A tyrosine on one of the target's loops met three binder side chains at once, at a site built from loops, strands and parts of helices. The target was an acylphosphatase-like domain-containing protein from Methanospirillum, possibly just one domain of it, and the binder was a nanobody, numbered here sequentially along its chain. All structures and binding outcomes were computed, and none was measured.

Target sequence: MVKSWQRFTQKNFEFLKINTTVDPHTLSRYSIQVSGMVQRVGYPHIVQNIARKYNITGCIENLEGYDVHIIAEGSLSDLDEFIKAIRIVEYPIHVEEISIVKEEYSGEFSYFKVIRGSPEEELAERFDTAIAIFSRMEKKQDIALEKHDKSITLQEETLALQCQVRTESFVNYIV

Starting nanobody: EVQLVESGGGLVQAGGSLRLSCVASGIIDSNYRMAWYRQPPGNERDWVATIQGRSTAYADSVKGRFTVSRDNAKNTLYLQMNSLEPEDTATYYCWDNGNRIWGQGTLVTVSS

Folding the sequences together gives this model.
Amino acid sequence: MVKSWQRFTQKNFEFLKINTTVDPHTLSRYSIQVSGMVQRVGYPHIVQNIARKYNITGCIENLEGYDVHIIAEGSLSDLDEFIKAIRIVEYPIHVEEISIVKEEYSGEFSYFKVIRGSPEEELAERFDTAIAIFSRMEKKQDIALEKHDKSITLQEETLALQCQVRTESFVNYIV
Amino acid sequence: EVQLVESGGGLVQAGGSLRLSCVASGIIDSNYRMAWYRQPPGNERDWVATIQGRSTAYADSVKGRFTVSRDNAKNTLYLQMNSLEPEDTATYYCWDNGNRIWGQGTLVTVSS
């Protein structure tokens, strides 16, 4: 009896203290640098779709070299979900590291945009993205032909098929 | 199809007050961000205030003078503008990030 009263009082105090120091609804801004295989692989458009899903405004642009820079604005809870969602490791995309600097909300962006380079750079980006997509399609076709040619029931082949189904299901979820 | 209609603009003396309304004709998700922007004559559209859920943010130039609020039952976004200055003269636009739409704007003119 006494333990439950003491626990209730202490829990309410800790809950109130947590809410007064960090409000997950606070509007904020993140400056984000993403490294890995994130240029010329369709990453910016996927990030734009994720930003829309999580009510994030801002921009993404390619940096000199291989990294991308993202400005993201929204609530702290939406920003945290956004950060989790942009950690993509599905061929041809592979995020290795994400660096975050927290800034004040500025209202600069009414939506989330992809910042484009020169016309030549944009054409190269689209071409490389198309090649990456085509390569993924060829791999799926090769696997399908291999399954068709086998008169099977080996455990390893069934296991390989299950891995492919899980991968495709995961990709459909992201889209 | 959701549409936003601003109202409440007009001519007001410096030091006066106005309340702008933005009525949505469809369903607005209160978890999605709504904002006020303004475009002074001959200038770019500038951010004024944002509301998302119960959180608000304001441009430095209006902080303490303007208040953004929302009545979800009426699908209406408000901007209460106090202590108006001639520099506040602009067309005020409502933005809904959820449906990605702008209103048509309402003109506010502050005379000295």

That tyrosine, Tyr105, lay against the binder's Trp47, Thr50 and Ala57. Each mutant was compared with the parent sequence, meaning the best design up to that point.

Changing asparagine 31 to glutamine, glutamine 52 to threonine and asparagine 97 to lysine probably impaired binding severely. The binder's two asparagines had hydrogen-bonded to the target's Asn55, and its CDR2 Gln52 to Asp78. The mutant found no dependable pose, perhaps because side chains of different lengths could not keep these bonds.

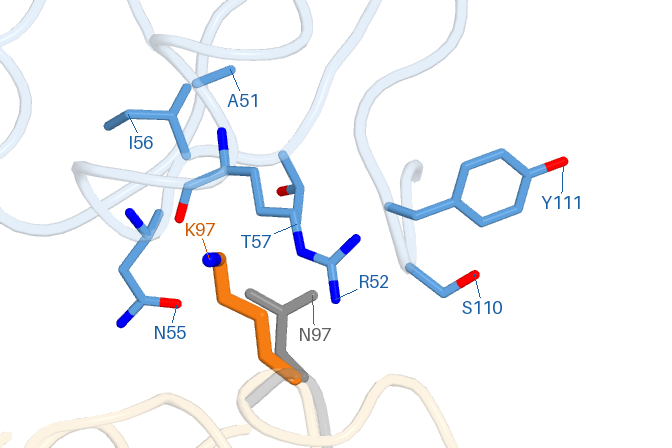
Asparagine 97 to lysine, overlaid on the parent pose near the target's Asn55 and Thr57, with the old side chain gray, the new one orange and target residues blue. Throughout, dashed lines are the polar contacts of just the one model drawn; the text counts only contacts that most of the models share.

Swapping arginine 33 to serine and glutamine 52 to lysine left a much weaker predicted binder. Arg33, in CDR1, had hydrogen-bonded to the target's Thr57 and to the backbone of Asn55 and Glu73, a span too wide for serine. Lysine might have paired with the target's Asp78, but no reliable complex emerged.

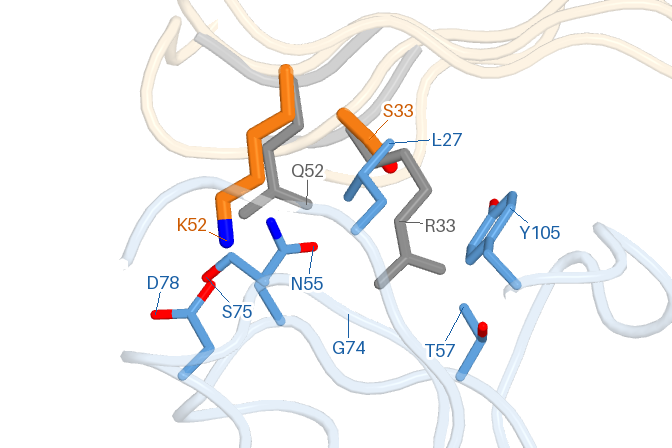
Arginine 33 to serine and glutamine 52 to lysine, overlaid near the target's Asn55, Thr57 and Asp78.

The predicted binding verdict for tyrosine 32 to asparagine, arginine 33 to tyrosine and arginine 100 to lysine: worsened. The binder's Tyr32 had only grazed the target's Asn55, and lysine kept a positive charge like that beside the target's Arg52. The placement became uncertain, plausibly because tyrosine could not reproduce Arg33's several hydrogen bonds.

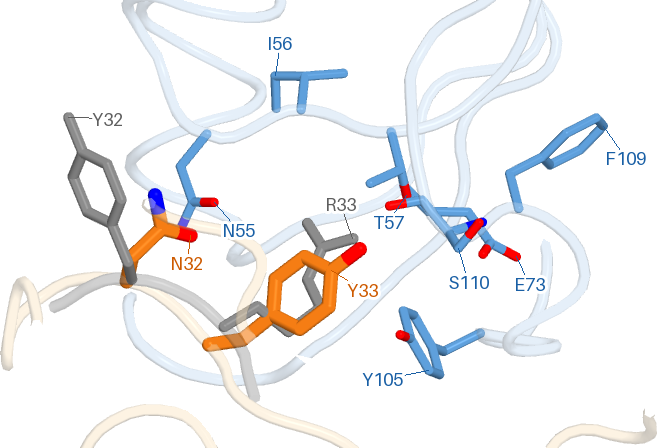
Arginine 33 to tyrosine and tyrosine 32 to asparagine, overlaid near the target's Asn55, Thr57 and Glu73.

Basically, tyrosine 32 to proline, arginine 33 to tyrosine and threonine 50 to proline pushed predicted binding downward. Thr50, in CDR2, had rested against the target's Leu27 and Tyr105 and hydrogen-bonded to the latter. Proline lacks that hydroxyl and constrains the backbone, which, with Arg33 gone too, may explain the unsettled pose.

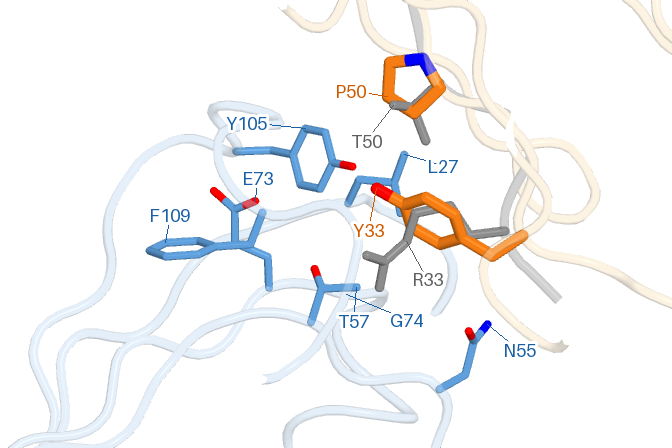
Arginine 33 to tyrosine and threonine 50 to proline, overlaid near the target's Leu27, Thr57 and Tyr105.

It was through asparagine 31 to tyrosine and asparagine 97 to leucine that the binder was next modified, and its predicted affinity rose sharply. Both asparagines had hydrogen-bonded to the target's Asn55. Now Tyr31 in CDR1 leaned on Asn55, while Leu97 in CDR3 covered Asn55 and Thr57. Burying surface may have paid better than polar bonds that compete with water, though neither mutation could be credited alone. This became the parent sequence.

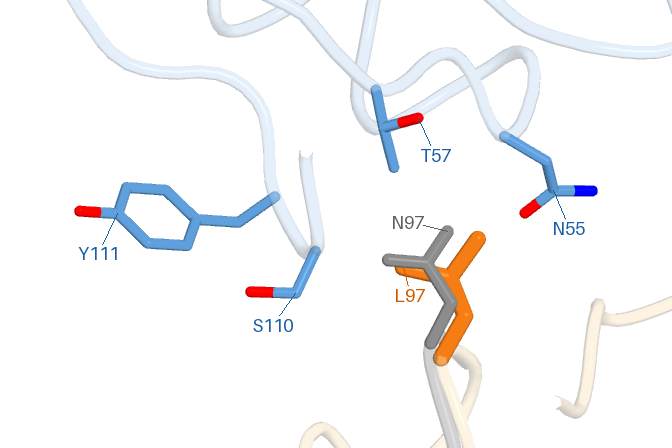
Asparagine 97 to leucine, with the target's Asn55, Thr57, Ser110 and Tyr111.

The call for arginine 33 to valine, arginine 54 to tyrosine and leucine 97 to isoleucine was that predicted binding went far down. The binder's Arg54 had held no lasting contact. Valine could not make Arg33's hydrogen bonds, and isoleucine's earlier branching may have fitted the target's Asn55 and Thr57 poorly. The pose was unresolved.

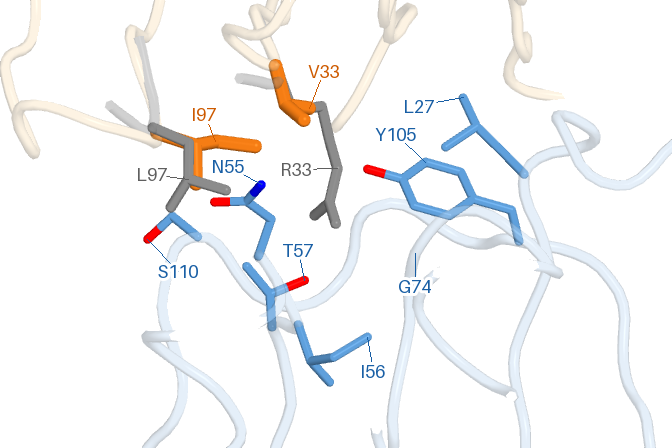
Arginine 33 to valine and leucine 97 to isoleucine, overlaid near the target's Asn55, Thr57 and Tyr105.

Changing arginine 54 to tyrosine and serine 55 to histidine, both in CDR2, probably weakened binding greatly. The binder's Ser55 had sat against the target's His25 and hydrogen-bonded to its backbone. No convincing complex formed, and two neighbouring rings may have crowded this edge.

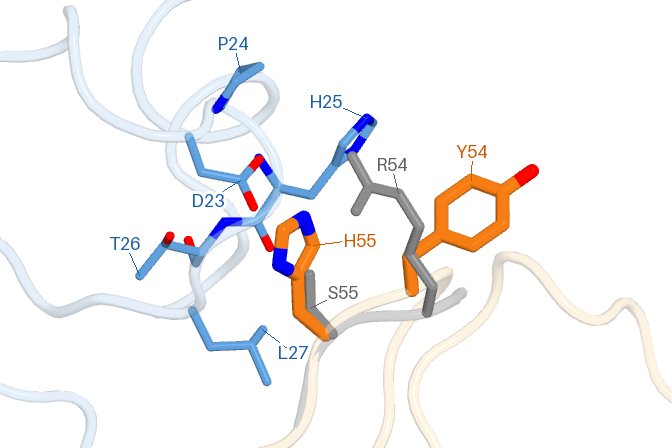
Serine 55 to histidine and arginine 54 to tyrosine, overlaid near the target's Asp23, His25 and Leu27.

Swapping arginine 33 to lysine and threonine 50 to valine left a far weaker binder in the model, with no trustworthy pose. Lysine kept the charge but lacked arginine's broad array of hydrogen-bond donors. Valine kept threonine's shape but lacked the hydroxyl for the target's Tyr105. Charge and shape alone were apparently insufficient at one or both positions.

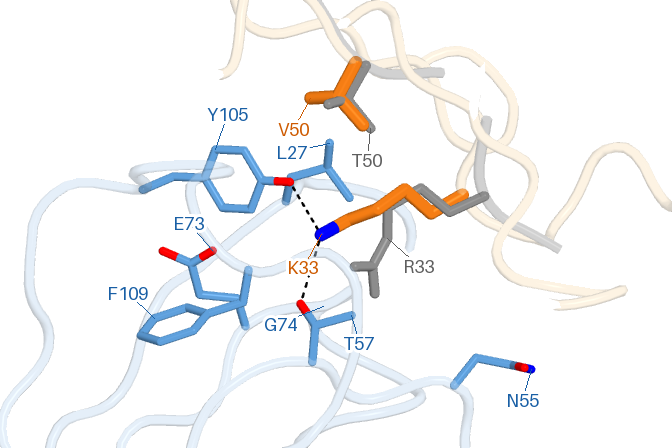
Arginine 33 to lysine and threonine 50 to valine, with the target's Asn55, Thr57, Glu73 and Tyr105.

The computed binding verdict for threonine 50 to methionine and alanine 57 to tyrosine: much worsened. Both small CDR2 residues had nestled against the target's Leu27 and Tyr105. The larger pair could not be placed reliably, suggesting little spare room there.

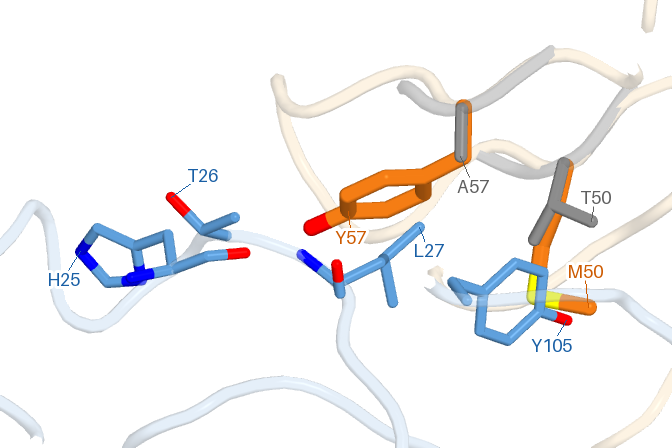
Alanine 57 to tyrosine and threonine 50 to methionine, overlaid near the target's Leu27 and Tyr105.

In short, tyrosine 32 to glutamate and arginine 33 to lysine pushed expected binding steeply downward. In this parent, Tyr32 lay against the target's Asn55, and Arg33 against Tyr105 while keeping its hydrogen bonds. Losing both the ring and the guanidinium group may have cost the binder its defined pose.

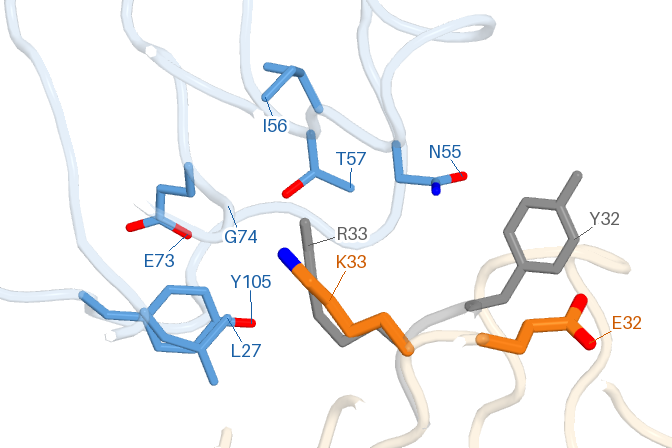
Arginine 33 to lysine and tyrosine 32 to glutamate, overlaid near the target's Asn55, Thr57 and Glu73.

With glycine 53 to glutamine and arginine 100 to glutamine, the binder's predicted affinity rose. Where glycine had offered no stable contact, Gln53 hydrogen-bonded to the target's His25, and the binder's Gln52 gained contact with Leu27. In CDR3, neutral Gln100 only brushed the target's Arg52, presumably easing the repulsion between two arginines. Either mutation could have driven the gain, and both entered the parent sequence.

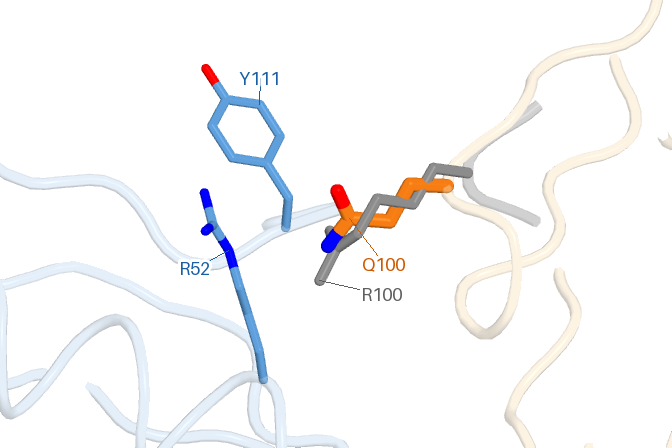
Arginine 100 to glutamine, with the target's Arg52 and Tyr111.

The call for tyrosine 31 to asparagine, arginine 33 to lysine and glutamine 53 to aspartate was that modelled binding went far down. By now the binder's Tyr31 touched and hydrogen-bonded to the target's Asp78 as well as Asn55. Shortening it and Gln53 while replacing Arg33 disturbed three sets of contacts, and no clear pose remained.

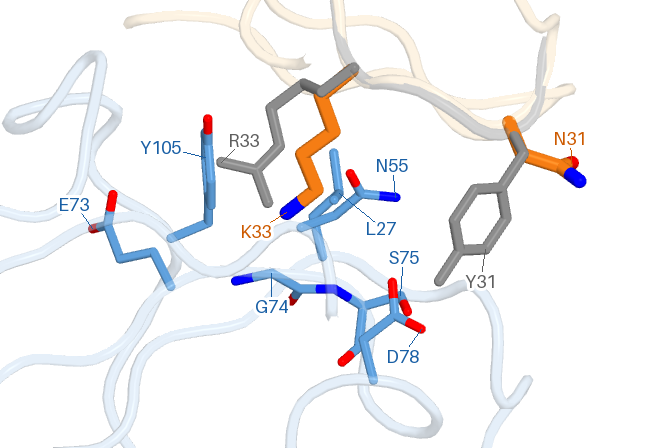
Arginine 33 to lysine and tyrosine 31 to asparagine, overlaid near the target's Asn55, Glu73 and Asp78.

Changing tyrosine 31 to asparagine and arginine 33 to proline probably impaired binding heavily. Asparagine had been compatible with the starting pose, so the likelier reason this mutant did not settle was proline, which could donate none of Arg33's bonds to the target's Asn55, Thr57 and Glu73.

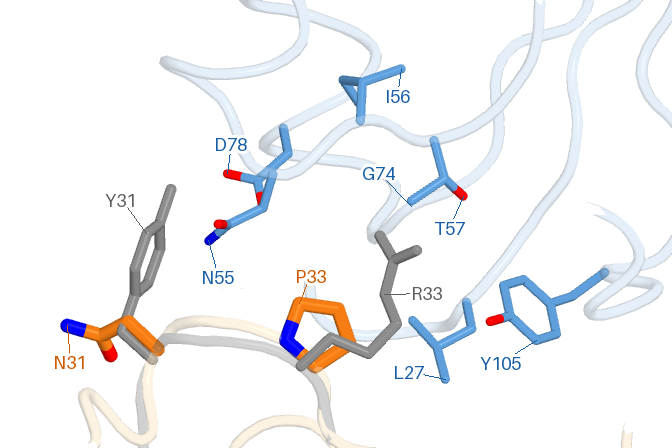
Arginine 33 to proline and tyrosine 31 to asparagine, overlaid near the target's Asn55, Thr57 and Asp78.

Swapping tyrosine 31 to proline and threonine 50 to phenylalanine left a much poorer predicted binder, its orientation in doubt. Proline gave up the ring that reached the target's Asn55 and Asp78. Phenylalanine removed the hydroxyl bonded to Tyr105 and may have been too bulky beside Leu27.

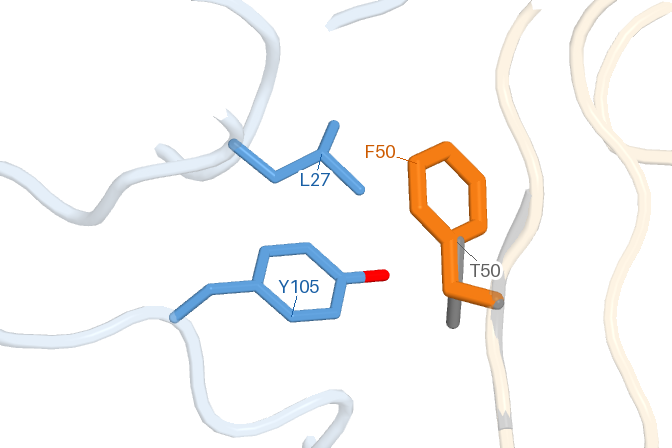
Threonine 50 to phenylalanine, overlaid near the target's Leu27 and Tyr105.

The predicted binding verdict for tryptophan 95 to asparagine and leucine 97 to glutamate: greatly worsened. Trp95 had lain on the target's Ser110 and hydrogen-bonded to its backbone, while Leu97 covered Asn55 and Thr57. Making both CDR3 positions strongly polar likely sacrificed that packing, and no credible pose was found.

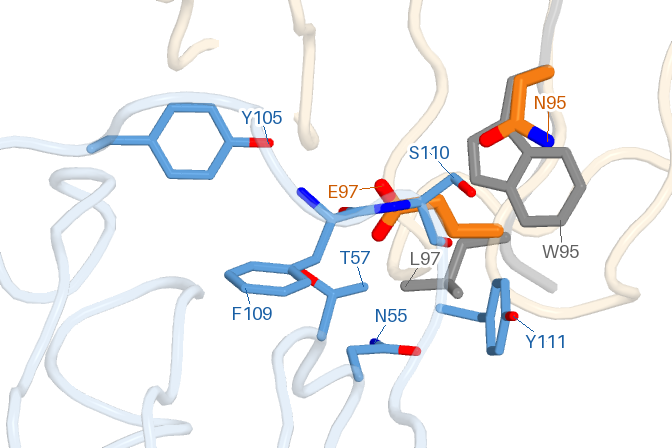
Leucine 97 to glutamate and tryptophan 95 to asparagine, overlaid near the target's Asn55, Thr57 and Ser110.

Basically, tyrosine 31 to arginine, arginine 54 to lysine and serine 55 to glycine pushed predicted binding upward. Arg31 merely skimmed the target's Asn55, without Tyr31's bond to Asp78. Lys54 stayed against the target's His25 but lacked the salt bridge that Arg54 had by then formed with Asp23, and Gly55 lost serine's hydrogen bond to His25. Contact with the target's Leu27 was gained by the binder's Ala57 and lost by Gln52. These mostly reduced contacts did not explain the improvement, but all three mutations were kept.

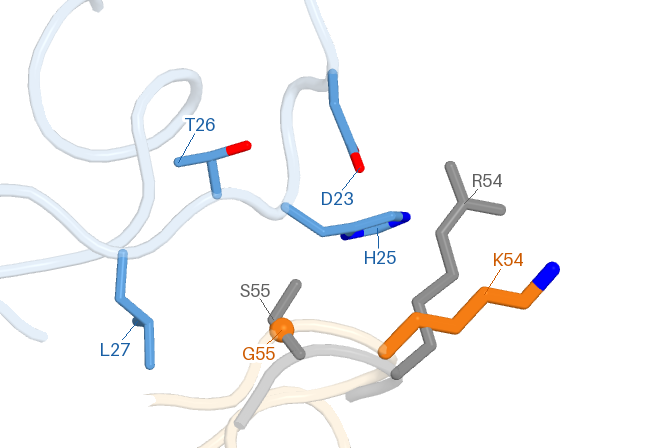
Serine 55 to glycine and arginine 54 to lysine, with the target's Asp23, His25 and Leu27.

That mutant was the best overall, with a confidently modelled interface and far better predicted binding than the start. It carried Arg31, Gln53, Lys54, Gly55, Leu97 and Gln100.

Final nanobody: EVQLVESGGGLVQAGGSLRLSCVASGIIDSRYRMAWYRQPPGNERDWVATIQQKGTAYADSVKGRFTVSRDNAKNTLYLQMNSLEPEDTATYYCWDLGNQIWGQGTLVTVSS

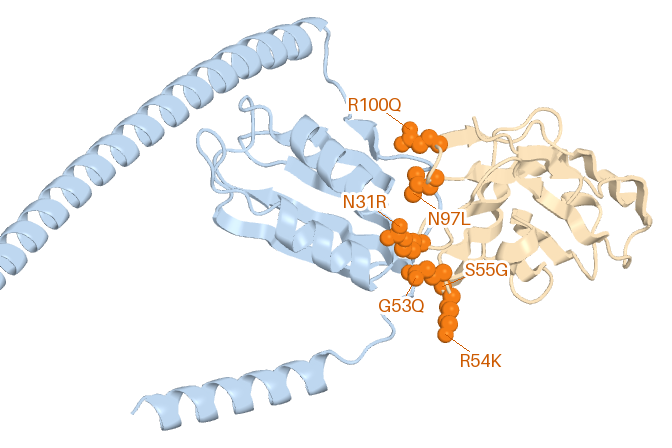
The final complex, with the target pale blue, the binder pale orange and side chains differing from the start as orange spheres.

The predictions favored arginine at binder position 33, bonded to the target's Asn55, Thr57 and Glu73, and small residues against Leu27 and Tyr105: Thr50 with its hydroxyl, and Ala57. Every mutant that replaced one of these fared worse, although none changed it alone. The preferred design also kept Gln52 bonded to the target's Asp78, Tyr32 against Asn55 and Trp95 on Ser110. Its framework residues Tyr37, Trp47 and Trp102 held the target's loop from Tyr105 to Ser110 and were never varied.

The predictions also leaned toward leucine at binder position 97, a neutral residue at 100 near the target's Arg52, and Gln53 and Lys54 against His25, while position 31 accepted quite different side chains. They argued against bulk at binder positions 50 and 57, paired rings at 54 and 55, charge at 97, and even lysine in place of Arg33.